Supplementary note: sequence variants of an 82-residue minibinder against an Enterobacterales HEPN domain-containing protein

The target is a HEPN domain-containing protein from Enterobacterales; the chain shown may be a single domain of it.

Target sequence: MAKLPFTKQELTRAWRDATAVSNVEARQNPHRLLLFYAVECGLKAVFLTQRNLDIIDEDNAVILSHDLNKIANLVLLPKAQLLPEGVSMKNCNINKTSTPRNCHVSQLNQVWRYGGKLTGPGTITDLMLEQKLLQINAWINKEL
Starting binder, the first template: SSSFSGLSDKQALKAALKLMRKWFEENGLLSGLPPDFLRLLDSPEDEDAFDEREALSNSFFRMMFRMFFEDDPAFYRRVFGS

Computed backbone of the complex, before any changes:
Amino acid sequence: MAKLPFTKQELTRAWRDATAVSNVEARQNPHRLLLFYAVECGLKAVFLTQRNLDIIDEDNAVILSHDLNKIANLVLLPKAQLLPEGVSMKNCNINKTSTPRNCHVSQLNQVWRYGGKLTGPGTITDLMLEQKLLQINAWINKEL
Amino acid sequence: SSSFSGLSDKQALKAALKLMRKWFEENGLLSGLPPDFLRLLDSPEDEDAFDEREALSNSFFRMMFRMFFEDDPAFYRRVFGS
Repeated sequence: MAKLPFTKQELTRAWRDATAVSNVEARQNPHRLLLFYAVECGLKAVFLTQRNLDIIDEDNAVILSHDLNKIANLVLLPKAQLLPEGVSMKNCNINKTSTPRNCHVSQLNQVWRYGGKLTGPGTITDLMLEQKLLQINAWINKEL
Repeated sequence: SSSFSGLSDKQALKAALKLMRKWFEENGLLSGLPPDFLRLLDSPEDEDAFDEREALSNSFFRMMFRMFFEDDPAFYRRVFGS
């Protein structure tokens, strides 16, 4: 599937604008979804900056997916700032059986797009991930 | 080949902008949008204001379009691929 090409300047602008739009009191899932895409744009802009590239080509578009930790590792984000690899949504009932829903970090946009809530064991919440995304954004701002 | 299959490319893009506008309005986000993007969201209501090339070159629109429609690859390709 062909990816929509973006220049470094377009990614930087999108990062800055989406960050600003998402900056509201007491964020909900729509605002977290915007923040997710802002951080992805920002990490891609850092990727291009570090490599002195202007555009994400087709080969890099395959690598630079919704797995924010994969992009973060490529740009050498400090390990302590990486998102947790796995999180859990509220159990759902399948055939009257309460069934766990474990999600990979690359699926956070889907969780927040469809109104999911992170409530599973281990106490990783939507607010905790929101705060980690804000910390990554602060790092991006220093690198751009 | 879903809700937009019976529309021209221009009509489909207008429908997408109206859907985006509704989403921002429902979430209380209209007032915080970049002015050029807000003008673009309002442009389907004004025959003379709507400019497809301006929409497709707006970086915030392109990110939002990806956010809303990346799970519909046929439509995504229709608008940004060839």

All structures and binding effects described here come from computation; none has been measured in an experiment.

The first variant carries the mutation N27M. N27 lies in helix 1 of the binder, where it rests against P30 of the target. Predicted binding is reduced, and the template stays as it was. M27 still touches P30, so the contacts do not explain the drop. All they show is that a longer, greasier side chain gains nothing new here.

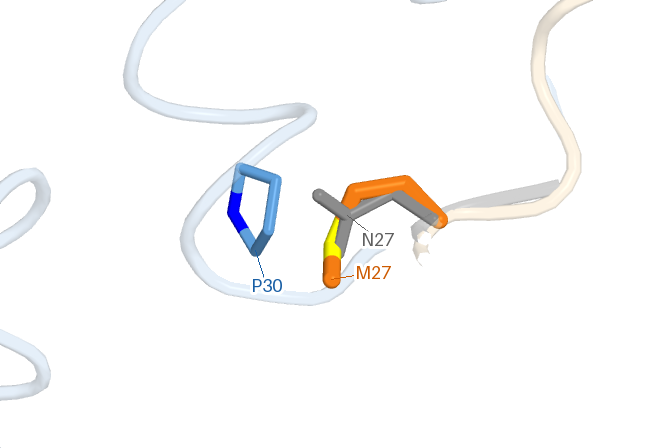
N27M, with the old side chain in gray, the new one in orange and target residue P30 in blue. In every panel, a dashed line is a polar contact in that particular model; the text goes by what most predictions agree on, which may be fewer bonds.

The next variant is D71L. D71 sits in the loop after helix 4, at the edge of the interface, with only marginal contact to R113 and Y114 of the target. The variant ranks lower than the template, which is kept. L71 makes no lasting contact with the target. A likely reason is the loss of a negative charge close to the positively charged R113.

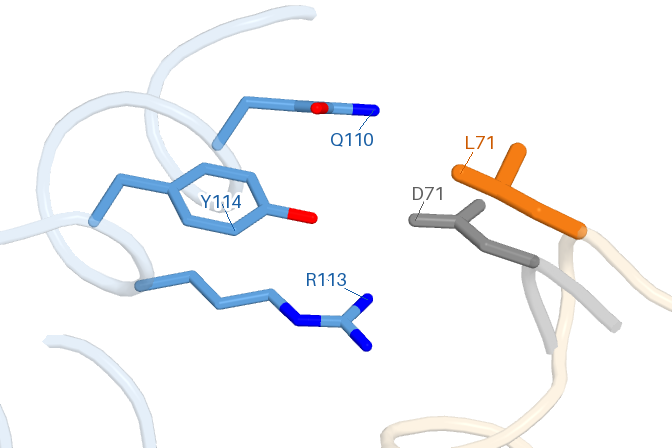
D71L, shown with target residues Q110, R113 and Y114.

E70F changes the neighboring loop position. In the template, E70 hydrogen-bonds to Y37 and H66 of the target and forms a salt bridge with R113. Computed binding goes down, so the mutation is not carried forward. F70 lies against Q110, R113 and Y114 instead. Elsewhere, binder R62 gains a hydrogen bond to the backbone of target L4, while binder L29 loses its contact with H31. The probable cause is that an aromatic ring cannot replace the charge and hydrogen bonds of the glutamate.

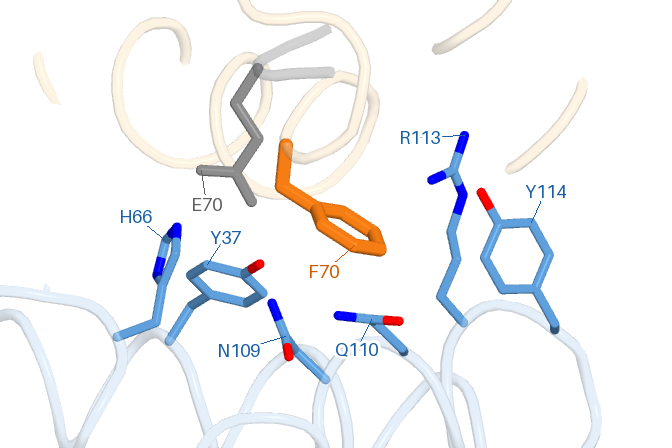
E70F, shown with target residues Y37, H66, N109, Q110, R113 and Y114.

L29F enlarges a hydrophobic side chain in the loop after helix 1, where L29 contacts V21 and H31 of the target. Predicted binding is essentially unchanged, and the template is retained. F29 keeps both contacts and extends to P30 and L34, but binder R66 loses its hydrogen bond to H66. The wider hydrophobic contact may be offset by that loss.

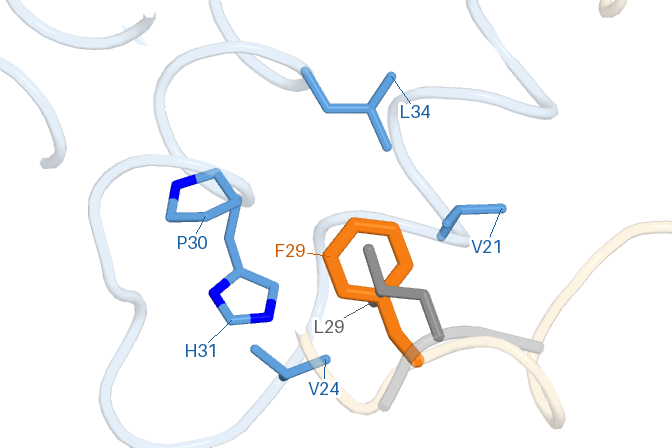
L29F, shown with target residues V21, V24, P30, H31 and L34.

E70W returns to the position that holds Y37, H66 and R113 through hydrogen bonds and a salt bridge, this time with the largest aromatic side chain. The mutation is computed to be strongly unfavorable, and E70 stays in the template. W70 touches only Q110. Binder F68 gains a backbone hydrogen bond to R113, but L29 loses H31 and R66 loses its hydrogen bond to H66. As with phenylalanine, the missing negative charge is a plausible reason, and the bulk of tryptophan may add to the cost.

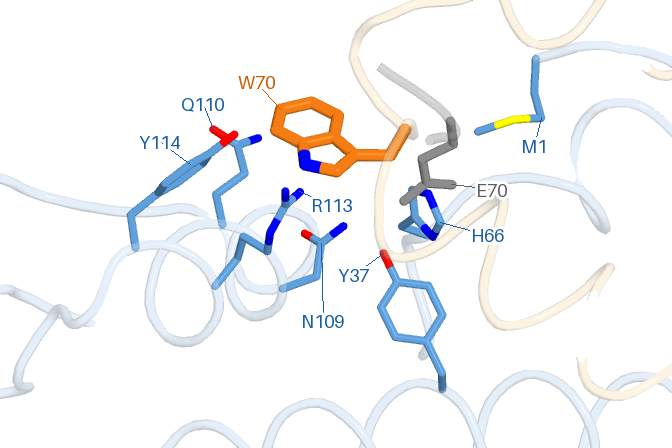
E70W, shown with target residues M1, Y37, H66, N109, Q110, R113 and Y114.

L33Q places a polar amide in the loop leading to helix 2, where L33 rests on V21 of the target. This variant ranks far lower than the template, which remains in place. Q33 holds no lasting contact with the target. Binder S59 gains a hydrogen bond to the backbone of E10, yet P34 loses D17 and M67 loses L34. Glutamine is probably a poor partner for the greasy side chain of V21.

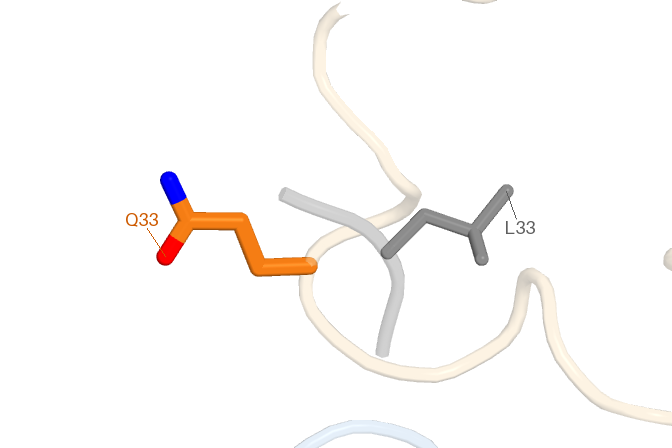
L33Q, with the old binder laid onto the new pose; no target residue is close enough to be drawn.

L29S/F60I/Y76L combines mutations in three regions. L29 contacts V21 and H31; F60, in helix 4, covers D17, A18 and V21; Y76, in helix 5, is only marginally near A2 and L4. Predicted binding is greatly reduced, and none of the three is kept. The model does not place this variant reliably, so its new contacts cannot be read. Serine and isoleucine both offer less hydrophobic surface than the residues they replace, which may contribute, but the combination does not show which mutation is responsible.

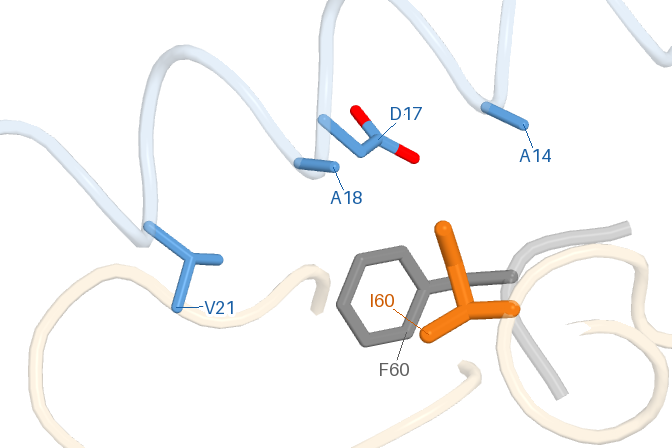
F60I, from the variant laid onto the earlier design's pose, shown with target residues A14, D17, A18 and V21.

M63Y acts in the middle of helix 4, where M63 fits among A14, A18, Y37 and C41 of the target. The mutation is computed to be unfavorable, and the template keeps its methionine. Y63 gains a contact with F6 and a hydrogen bond to E40 but gives up A18. Nearby, R66 exchanges its hydrogen bond to H66 for one to the backbone of target L64, and E70 loses its contact with Y37. The bulkier, more rigid tyrosine may disturb these neighbors by more than its new hydrogen bond repays.

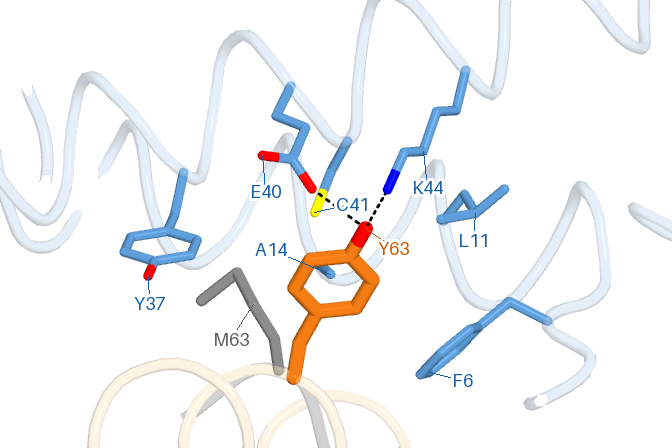
M63Y, shown with target residues F6, L11, A14, Y37, E40, C41 and K44.

E70D/P73L/F80E spans the loop at position 70 and helix 5. E70 makes the hydrogen bonds and salt bridge already described, P73 is only marginally near M1, and F80 lies against L4. The variant ranks below the template, which is unchanged. D70 keeps H66 but loses Y37 and R113, L73 finds no lasting contact, and E80 still touches L4. The shorter reach of aspartate and the charge placed beside hydrophobic L4 could each contribute; the data do not separate them.

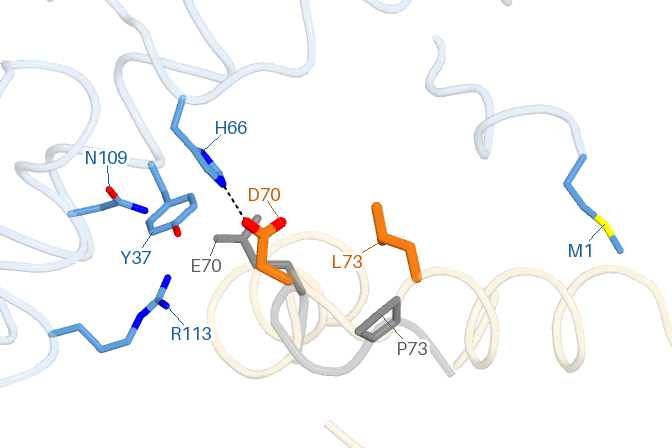
E70D and P73L, shown with target residues M1, Y37, H66, N109 and R113.

F60K tests position 60 alone, replacing the aromatic ring that covers D17, A18 and V21 with a lysine. Computed binding goes down sharply, and F60 stays. No dependable pose is obtained, so any new contacts are unknown. Lysine could in principle attract D17, but its charge is likely to suit A18 and V21 poorly.

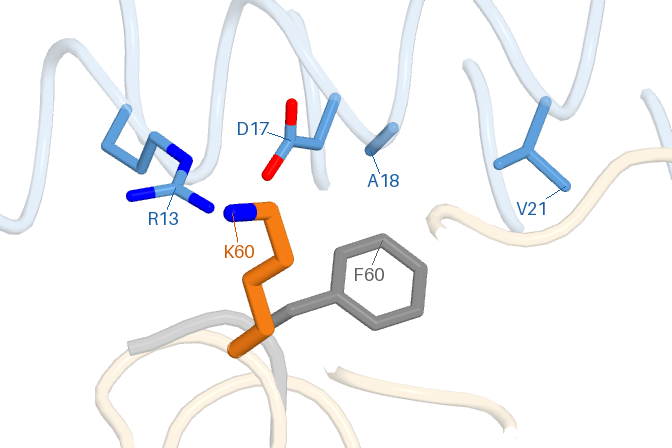
F60K, from the variant laid onto the earlier design's pose, shown with target residues R13, D17, A18 and V21.

F68M alters a helix 4 residue whose side chain has no lasting contact with the target. Predicted binding is improved, and the variant becomes the new template. M68 does not touch the target either, and R66 even loses its hydrogen bond to H66. The contacts therefore leave the gain unexplained.

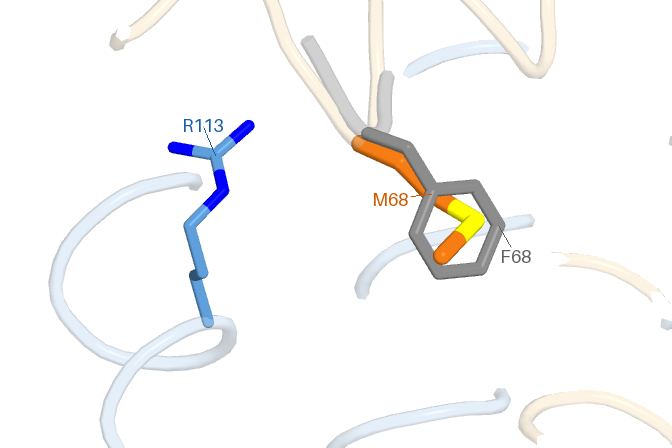
F68M, shown with target residue R113.

D36N/S59H/D71F is built on the template that now contains M68. In it, D36 of helix 2 forms a salt bridge with R13, S59 of helix 4 touches E10, and D71 forms a salt bridge with R113 and hydrogen bonds to Q110 and Y114. The combination ranks far lower, and the M68 template stands. Its pose is too uncertain for contacts to be assigned. Two of the mutations remove negative charges that face target arginines, a plausible source of the loss, though the share of each is unknown.

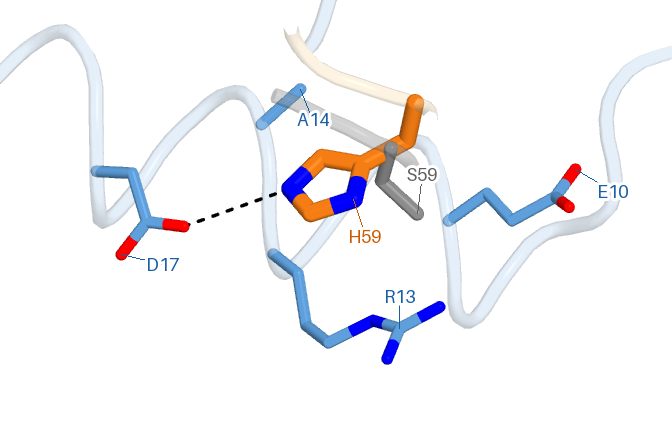
S59H, shown with target residues E10, R13, A14 and D17.

L29I is a subtle change of shape at the loop position that contacts V21 and H31. Predicted binding is reduced, and L29 is retained. I29 still meets H31 but no longer V21. The two side chains are equally greasy, so the difference probably lies in shape, with the branch of isoleucine closer to the backbone.

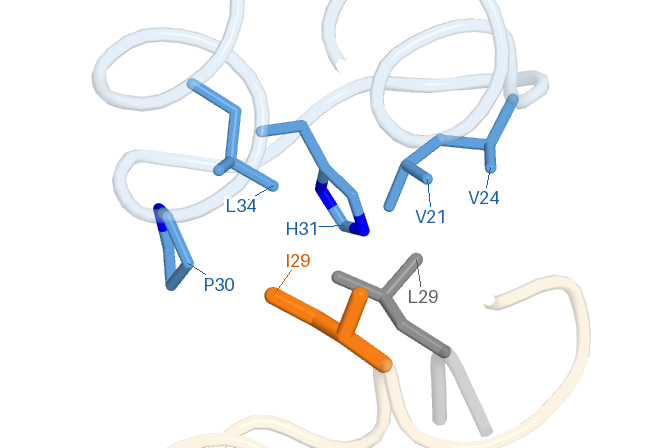
L29I, shown with target residues V21, V24, P30, H31 and L34.

N27M is now repeated on the M68 template, where N27 again rests against P30. It is computed to be strongly unfavorable, and the asparagine stays. M27 touches P30 as before, while M63 and E70 both lose their contacts with Y37. Those losses may account for part of the drop, but how a change in helix 1 leads to them is not clear.

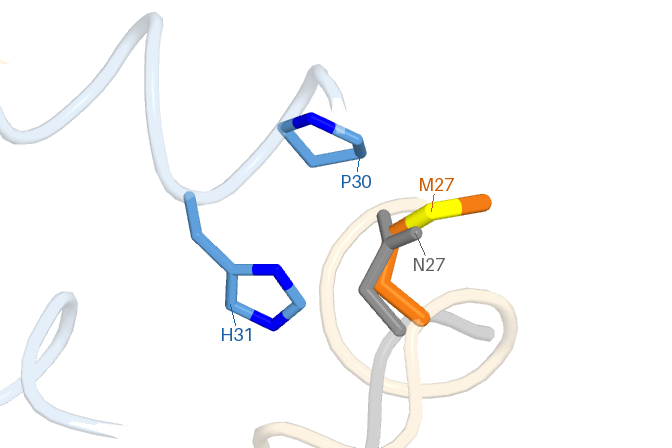
N27M on the M68 template, shown with target residues P30 and H31.

S3R/S59P/R62K joins a mutation near the binder's start to two in helix 4. S3 has no lasting contact with the target, and S59 touches E10. R62 lies against F6, forms a salt bridge with E10 and hydrogen-bonds to the backbone of L4. This variant ranks higher and becomes the template. R3 remains without contact, P59 reaches both E10 and R13, and K62 keeps F6 and the salt bridge while its hydrogen bond moves to the backbone of P5. N27 gains a backbone hydrogen bond to H31, whereas D71 loses its salt bridge with R113. The wider contact of P59 may help, but no single mutation can be given the credit.

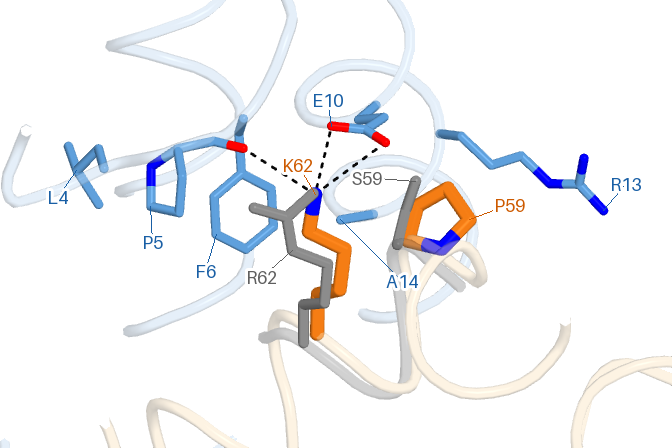
R62K and S59P, shown with target residues L4, P5, F6, E10, R13 and A14.

Y76I changes a helix 5 residue that has no lasting contact with the target in the current template. Computed binding goes up, and the mutation is carried forward. I76 now rests on A2, although D71 loses its hydrogen bond to Y114. A compact aliphatic side chain probably suits the small, hydrophobic A2 better than a large phenol does.

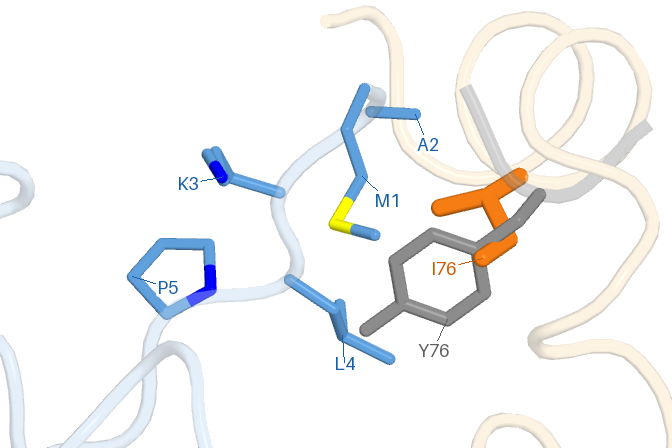
Y76I, shown with target residues M1, A2, K3, L4 and P5.

This last template is the best design overall, and it ranks far above the starting binder in predicted binding. It differs from the start by S3R, S59P, R62K, F68M and Y76I.

Final binder: SSRFSGLSDKQALKAALKLMRKWFEENGLLSGLPPDFLRLLDSPEDEDAFDEREALSNPFFKMMFRMMFEDDPAFIRRVFGS

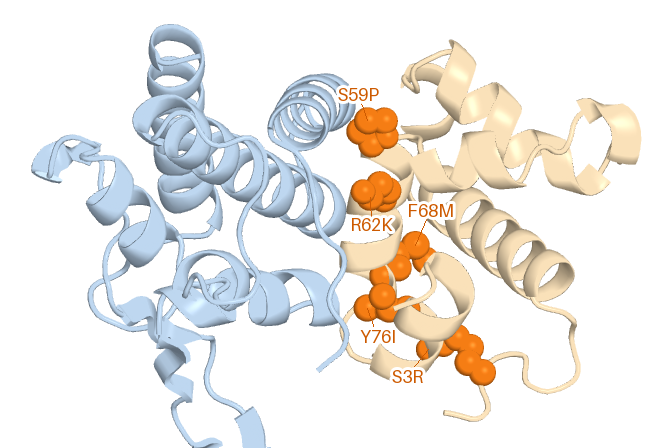
The whole final complex, with the target in pale blue, the binder in pale orange and the side chains that differ from the start as orange spheres.

The predictions favor a binder that offers this target a hydrophobic center with charged residues placed around it. In the center, F60 covers D17, A18 and V21, L33 and L29 meet V21, and M63 sits among A14, A18, Y37 and C41. Position 60 appears to need its large aromatic side chain: lysine alone is strongly unfavorable, and isoleucine fails within a combination. Position 33 should stay hydrophobic, since glutamine costs a great deal. Position 29 accepts leucine or phenylalanine about equally but not isoleucine, and methionine is preferred to tyrosine at position 63.

Around this center, charges should match. E70 is best kept as glutamate, which reaches Y37, H66 and R113 together; both aromatic replacements rank lower, and aspartate does so in company with other mutations. A basic residue at position 62 can pair with E10, and both arginine and lysine do. R66 pairs with E40, and D36 with R13, though neither has been tested alone. Replacing D71 with leucine is unfavorable, yet its modelled contacts with R113 and Y114 disappear along the way to the best design, so its role is less certain.

At the edge, a small aliphatic residue at position 76 suits A2. Asparagine is preferred to methionine at position 27, and methionine to phenylalanine at position 68, for reasons the contacts do not settle. What the predictions advise against most clearly is a polar or charged side chain facing A18 and V21, or an aromatic one in place of E70.